# Shaping a minibinder against a KOW domain-containing protein

Our target is a KOW domain-containing protein from Bilateria: MSSPLSKDLRAKYNVRSIPIRKDDEVQVVRGHYKGPQYGKVVQVYRKKFVIHIERIQREKANGASVNVGIHPSKVVIVKLKLDKDRKSILERKSRSRQVADKGKHTEETIMESS

Our starting design is a helical minibinder of 86 residues: LVEAVRRMLRNARTIDQYADVFAVGQHAHDRIEESGEDDDDAPVDLLEIIADALDALEQRFGIEPERTMEIAVARYNQYMAALRAQ

Predicted structure:
């Protein structure tokens, strides 16, 4: 279950998407609950393919508020909760992209010199 | 792969067809993410196609967001069961 990173985070880490986790901050950018406010992910339901986001709720018929399930493709991560595991994932993904880009430049230079 | 799912979305008209787009798209996205193959464009393109399919269920058919996810997940589970049976 992955979500796209915000433009700023993509530039910072050279990564475009990452598996969504509890405590990441997201903005809903699609669907009924689209809005400009950021919310923290409070729960990830992998079997249902939805997340619950702080303050994004609906009212039940009895008036109680409940969190709504939102698919991760409808949100953008604006702030990552970092720990050792997240840093490792980001560095691995970034390194893979950097190696691919570097190989392209090196390969082109070699062709021209021969 | 992305183009095949994009074509499915473009051709979709019914509730079941949009649910198929979700099922195939979600599976394809997860395979690419697990493989570590790395053009980051394909995973993001698939996420956008998935979002478009879910939005279509909600907007074109007026389906409540929670019900939309129930339909999509049920179809995904059927799709995955069919793949495992082959």
């Amino acid at each position: 279950m992955s979500s796209p990173l915000s433009k700023d985070l993509r530039a910072k880490y050279n990564v475009r998407s990452i598996p969504i986790r509890k405590d990441d901050e997201v903005q809903v950018v699609r669907g009924h609950y689209k809005g400009p406010q950021y919310g923290k992910v409070v729960q990830v339901y992998r079997k249902k393919f939805v997340i619950h986001i702080e303050r994004i709720q609906r009212e039940k018929a009895n008036g109680a508020s409940v969190n709504v399930g939102i698919h991760p493709s409808k949100v953008v991560i604006v702030k990552l909760k970092l720990d050792k595991d997240r840093k490792s994932i980001l560095e691995r993904k970034s390194r893979s992209r950097q190696v691919a880009d570097k190989g392209k430049h090196t390969e082109e230079t070699i062709m021209e010199s021969s | 792969l992305v183009e095949a799912v994009r074509r499915m979305l473009r051709n979709a008209r019914t509730i079941d067809q949009y649910a198929d787009v979700f099922a195939v798209g979600q599976h394809a996205h997860d395979r690419i993410e697990e493989s570590g193959e790395d053009d980051d464009d394909a995973p993001v393109d698939l996420l956008e196609i998935i979002a478009d399919a879910l939005d279509a269920l909600e907007q074109r058919f007026g389906i409540e967001p929670e019900r939309t996810m129930e339909i999509a997940v049920a179809r995904y589970n059927q799709y995955m069961a069919a793949l495992r049976a082959q």

Let's look at where they meet. At the centre of the site, the target's Phe49 and His71 nestle against binder residues Phe22, Gln26 and Met69, flanked by Leu54 and Tyr76. Around this patch the target is positively charged, and its Arg16, Arg30, Arg58, Lys74 and Arg97 form salt bridges with acidic side chains on binder helices 3 and 4.

Every structure and outcome here is a computed prediction, untested by experiment. We compare each mutant with the best design so far, which we call the reference, and every replacement is in the binder.

## 1. Pro65Ala

Pro65Ala — predicted call: no difference. Pro65, in helix 4, rests against the target's Tyr33, whereas alanine finds no lasting partner. Proline rings often sit well on aromatic side chains, but this pairing seems to contribute little. The starting design remains the reference.

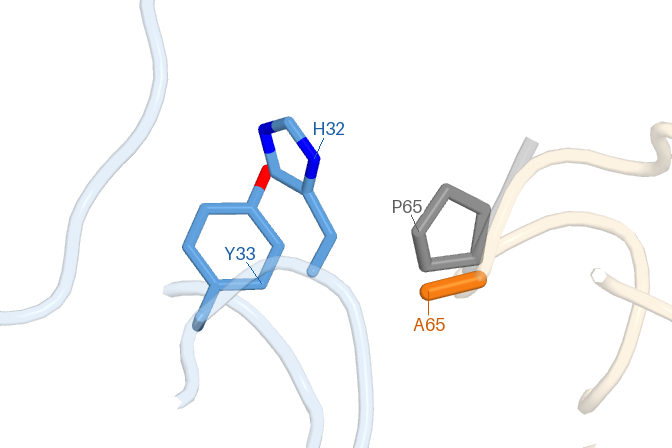
Pro65Ala, with the old side chain in gray, the new one in orange, and target residues His32 and Tyr33 in blue. Dashes in these pictures mark polar contacts in a single prediction; the discussion ignores those that don't recur across predictions.

## 2. Asp30Glu

The Asp30Glu mutant is predicted to bind the target no differently. Aspartate at this helix 2 position only grazes the target's Phe49. Glutamate, with the same charge and one more methylene, reaches far enough to lie against the ring. That contact alone apparently buys little, so we keep the reference.

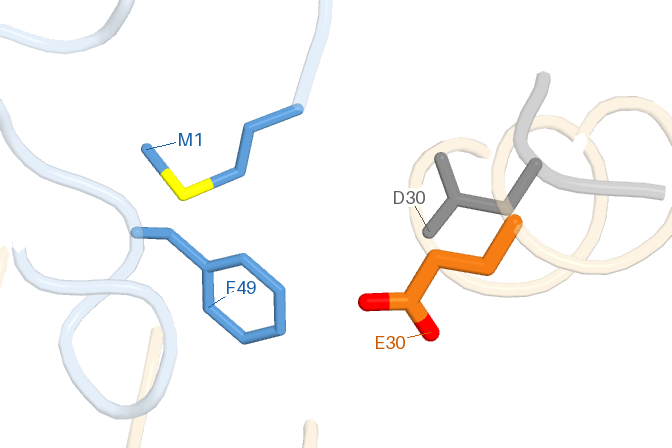
Asp30Glu beside the target's Met1 and Phe49.

## 3. Asp30Glu + Leu47Asn

Computed scoring places Asp30Glu + Leu47Asn above the reference. Leu47, in helix 3, lies against the target's Ser2, Ser3 and Ser73, a polar setting for a greasy side chain. Asparagine keeps the Ser73 contact and hydrogen-bonds to the backbone of Ser2. Meanwhile, binder Glu30 rests on Phe49 and bonds to the backbone of the target's Met1, a residue that binder His29 now touches too.

Since Asp30Glu alone makes no difference, we can infer that Leu47Asn matters, either by itself or in partnership with it, perhaps by securing the target's N-terminus. Both replacements go forward.

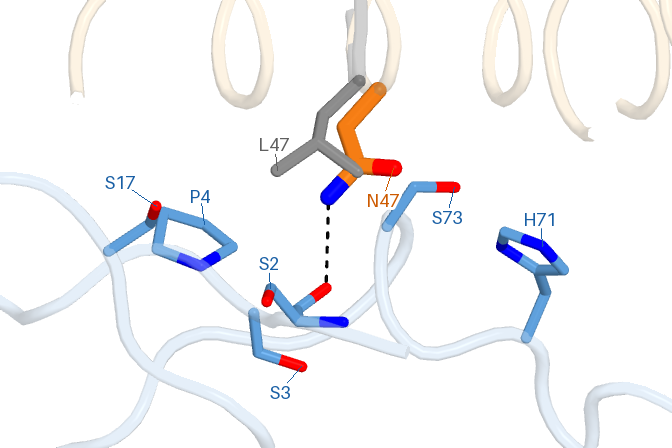
Leu47Asn among the target's Ser2, Ser3, Pro4, Ser17, His71 and Ser73.

## 4. Tyr18Phe

For Tyr18Phe, the predicted call is no difference. We remove a hydroxyl from a ring in helix 2, and neither version has a persistent contact with the target, so there is probably little to gain or lose. Tyrosine stays.

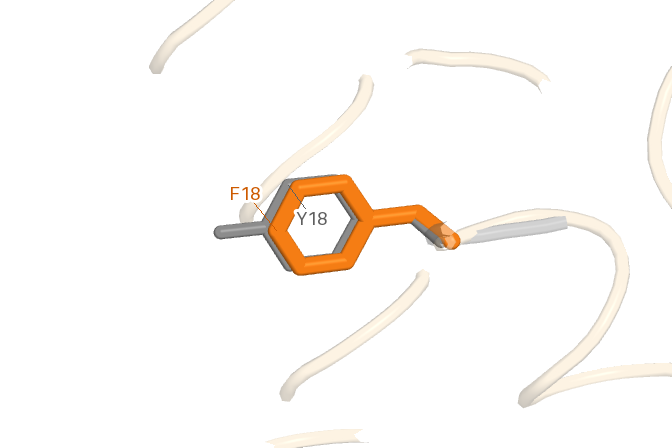
Tyr18Phe, with no target residue near enough to draw.

## 5. Glu70Asp

With Glu70Asp, the modelled interface binds no differently. This shortens an acid in helix 4 while preserving its charge. Although its neighbour Met69 sits in the interface, position 70 does not engage the target at either length, and the reference stands.

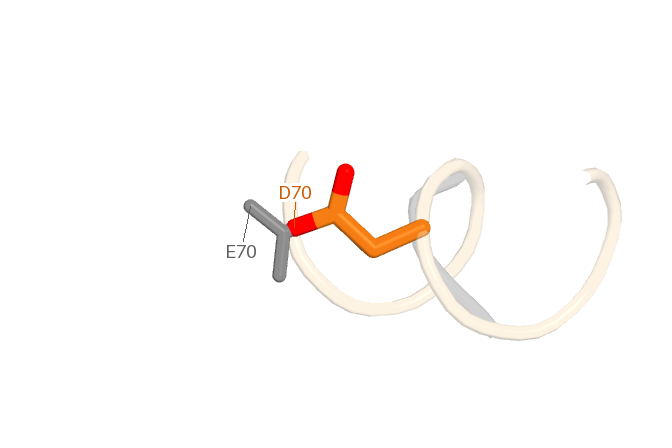
Glu70Asp, with no target residue in drawing range.

## 6. Val5Ile + Ala74Glu

The prediction puts Val5Ile + Ala74Glu level with the reference. Isoleucine adds bulk in helix 1, and glutamate adds negative charge in helix 4. Neither position holds a target contact before or after. You might expect a basic target to welcome another acid, but one without a partner appears to do little. We keep neither.

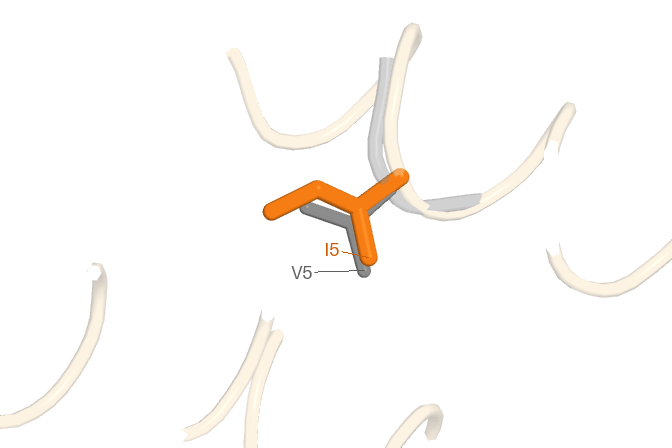
Val5Ile, with no target residue close enough to show.

## 7. Gln26Val + Asp52Thr

Gln26Val + Asp52Thr — predicted call: worse. In helix 2, valine preserves the contact that Gln26 makes with the target's Phe49, but its side chain cannot supply the hydrogen bond to His71. In helix 3, neutral threonine reduces the salt bridge with the target's Arg30 to a hydrogen bond.

Farther away, binder His29 lets go of the target's Met1 and Ser2, and binder Glu30 loses its bond to Met1. Any of these losses could matter, and we cannot divide the blame between the replacements. Both are dropped.

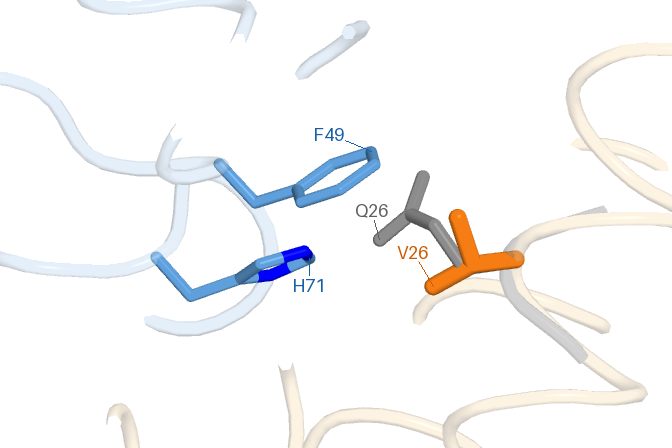
Gln26Val next to the target's Phe49 and His71.

## 8. Pro43Leu

The Pro43Leu mutant is predicted to bind better. Proline, early in helix 3, just brushes the target's Ser17, and leucine only skims Ser17 and Lys93. Nearby, binder Asp40 settles against Ser17 but gives up its salt bridge to the target's Arg97. Binder His29 and Glu30 also lose their contacts with the target's Met1.

These contacts don't readily explain the gain. One possibility is that removing proline's backbone constraint lets this stretch of helix sit more comfortably. Leu43 joins Glu30 and Asn47 in the new reference.

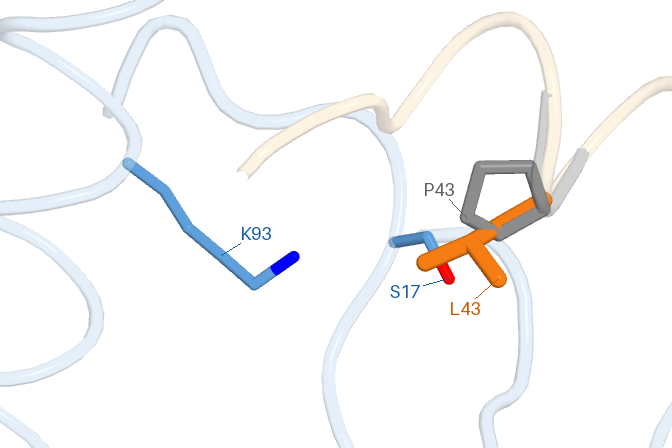
Pro43Leu with the target's Ser17 and Lys93.

## 9. Asn47Glu + Glu58Arg

Computed scoring places Asn47Glu + Glu58Arg below the reference. Both positions lie in helix 3. Glu47 still touches the target's Ser73, but trades the backbone hydrogen bond at Ser2 for contact with Ser3 and a hydrogen bond to Ser17. Arg58 gives up the salt bridge with the target's Lys74 and leans on Gly31 and His32 instead.

Turning a lysine's partner positive is plausibly costly, and so is losing the backbone bond, but this mutant cannot separate the two. The reference is unchanged.

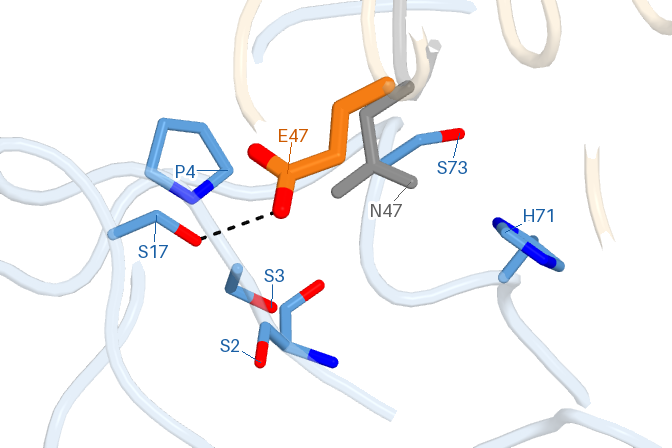
Asn47Glu amid the target's Ser2, Ser3, Pro4, Ser17, His71 and Ser73.

## 10. Glu58Asp

For Glu58Asp, the predicted call is worse. Glutamate reaches from helix 3 to form a salt bridge with the target's Lys74, while aspartate makes no stable target contact. The charge is identical, so the likely problem is reach: a side chain one methylene shorter misses its partner. We keep Glu58.

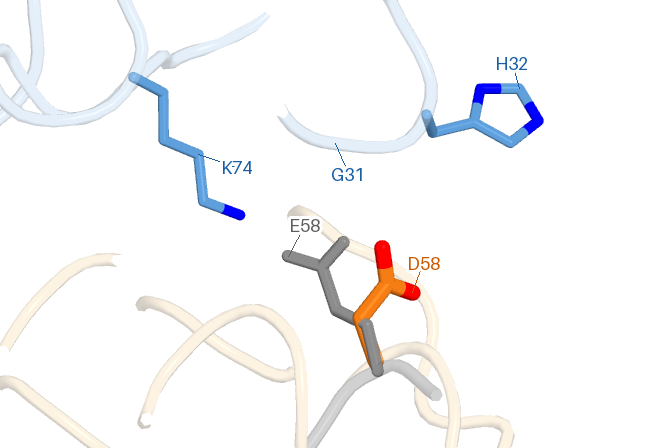
Glu58Asp near the target's Gly31, His32 and Lys74.

## 11. Glu33Leu

With Glu33Leu, the interface is expected to bind no differently. Glu33, in helix 2, hydrogen-bonds to the backbone of the target's Met1 and Ser2, and to the Ser2 side chain. Leucine can only nestle against those residues. However, binder His29 now bonds to Ser2, and binder Glu30 regains its bond to the Met1 backbone, so the neighbours may be compensating. Glu33 remains.

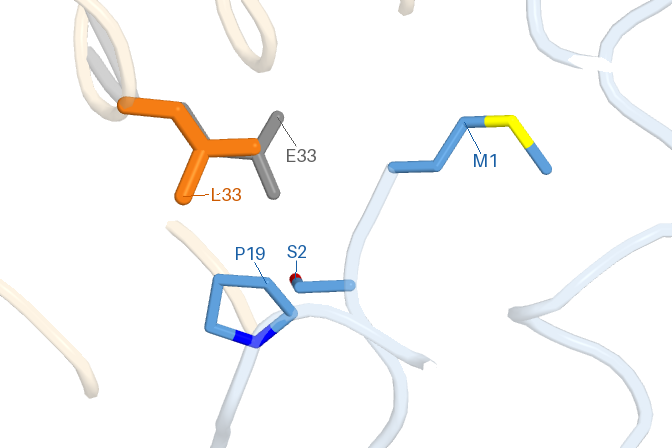
Glu33Leu alongside the target's Met1, Ser2 and Pro19.

## 12. Ala51Glu

The prediction ranks Ala51Glu below the reference. The small alanine in helix 3 sits against the target's Ser73. Glutamate hydrogen-bonds to that serine, presses against Arg30 and Lys74, and forms a salt bridge with the lysine.

That sounds attractive until we check the neighbours: binder Leu54 loses its contact with Lys74, and binder Asp55 its salt bridge with Arg30. The larger side chain seems to crowd partners that are already well served. Alanine stays.

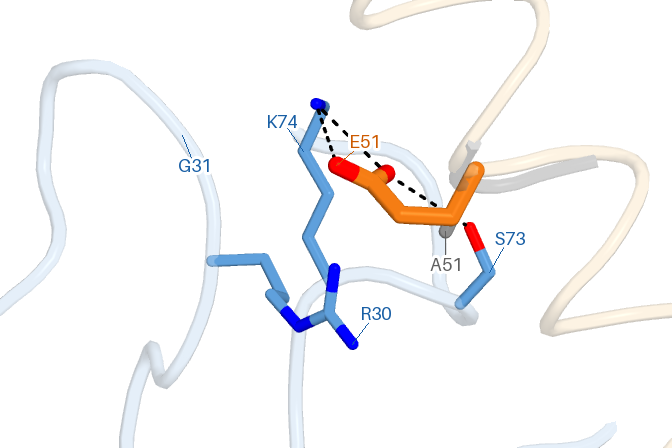
Ala51Glu with the target's Arg30, Gly31, Ser73 and Lys74.

## 13. Tyr76Glu

Tyr76Glu — predicted call: worse. Both side chains reach from helix 4 to the target's Phe49, and binder His29 and Glu30 even recover their contacts with the target's Met1. So the contacts alone don't account for the decline. Presumably an aromatic ring covers a phenylalanine better than a flexible, charged side chain that prefers water. We retain Tyr76.

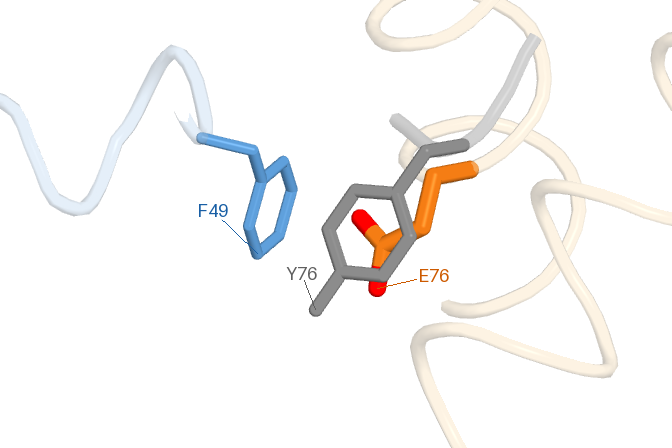
Tyr76Glu beside the target's Phe49.

## 14. Glu48Arg

The Glu48Arg mutant is predicted to bind no differently. Glu48, in helix 3, forms a salt bridge with the target's Arg30, which the new arginine hardly touches. Why is a charge reversal tolerated? Binder Asp52 and Asp55 also pair with Arg30, which may make this acid redundant. The replacement is not carried forward.

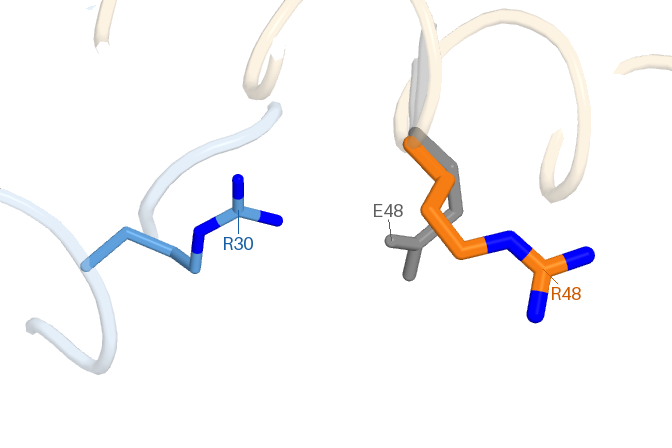
Glu48Arg and the target's Arg30.

## 15. His29Ser

Computed scoring puts His29Ser below the reference. The histidine ring in helix 2 lies against the target's Ser2, whereas the smaller serine holds no target contact. Binder Asp38, in a loop, also loses touch with the target's Ser96. This suggests that bulk at position 29 helps seat the target's N-terminus, and we keep histidine.

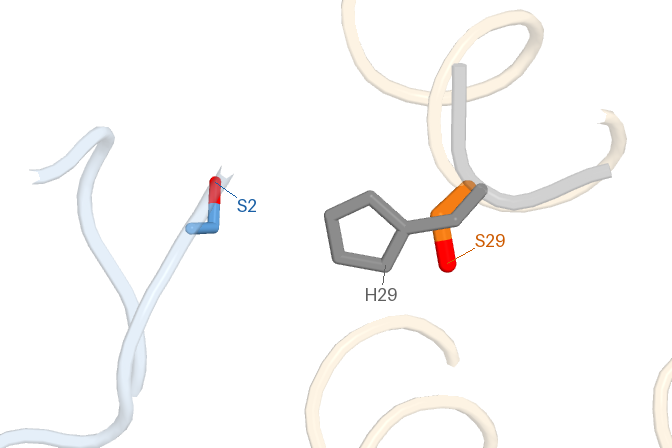
His29Ser next to the target's Ser2.

## 16. Asp40Leu + Tyr76Arg

For Asp40Leu + Tyr76Arg, the predicted call is worse. Asp40, in helix 3, hydrogen-bonds to the backbone of the target's Arg16 and Ser17 and forms a salt bridge with Lys93. Leucine offers only nonpolar contact with Val15 and Lys93, although binder Asp38 picks up a bridge to that lysine.

In helix 4, Arg76 still meets the target's Phe49, but binder Phe22 loses that ring as binder Val73 gains it. Lost polar anchoring and disturbed aromatic packing are both plausible causes, and neither is isolated here. We keep neither replacement.

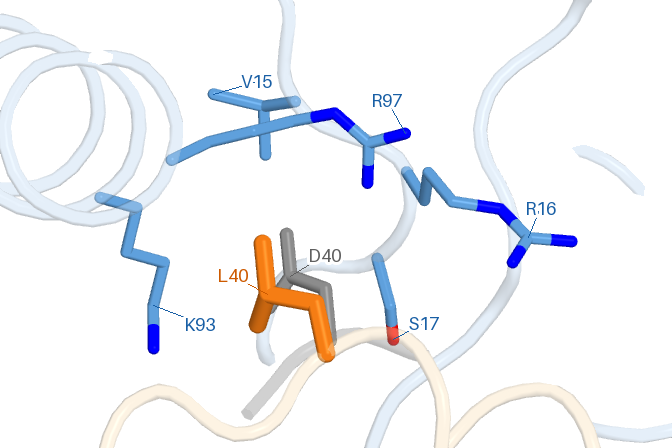
Asp40Leu among the target's Val15, Arg16, Ser17, Lys93 and Arg97.

## What this target wants

The best design overall is mutant 8, carrying Asp30Glu + Pro43Leu + Leu47Asn: LVEAVRRMLRNARTIDQYADVFAVGQHAHERIEESGEDDDDALVDLNEIIADALDALEQRFGIEPERTMEIAVARYNQYMAALRAQ

It ranks far above the starting design in the predictions, and its interface is modelled with confidence.

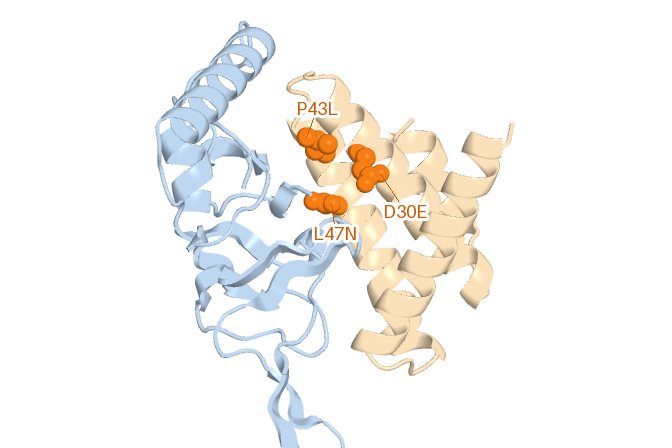
The whole final complex, with the target in pale blue, the binder in pale orange, and side chains that differ from the start as orange spheres.

So what do the predictions favor? At the centre, they favor aromatic and nonpolar cover for the target's Phe49 and His71, supplied by binder Phe22, Leu54, Met69 and Tyr76, with Gln26 adding a hydrogen bond. Of these, only Tyr76 is tested on its own.

At the target's N-terminus, they favor a substantial side chain like histidine at binder position 29, and a hydrogen-bonding asparagine at 47 accompanied by glutamate at 30. Early in helix 3, they prefer leucine to proline at 43.

Around the basic rim, they favor acids that reach their partners. The clearest case is binder Glu58 with the target's Lys74. Binder Asp40, Asp52 and Asp55 also look useful, though that evidence comes from paired replacements or indirect losses.

The things to avoid are shortening the acid at 58, trimming 29 to serine, forcing glutamate into alanine's place at 51, and exchanging the ring at 76 for a charge. The replacements tried at 33, 48 and 65, like those away from the interface, leave predicted binding about where it is.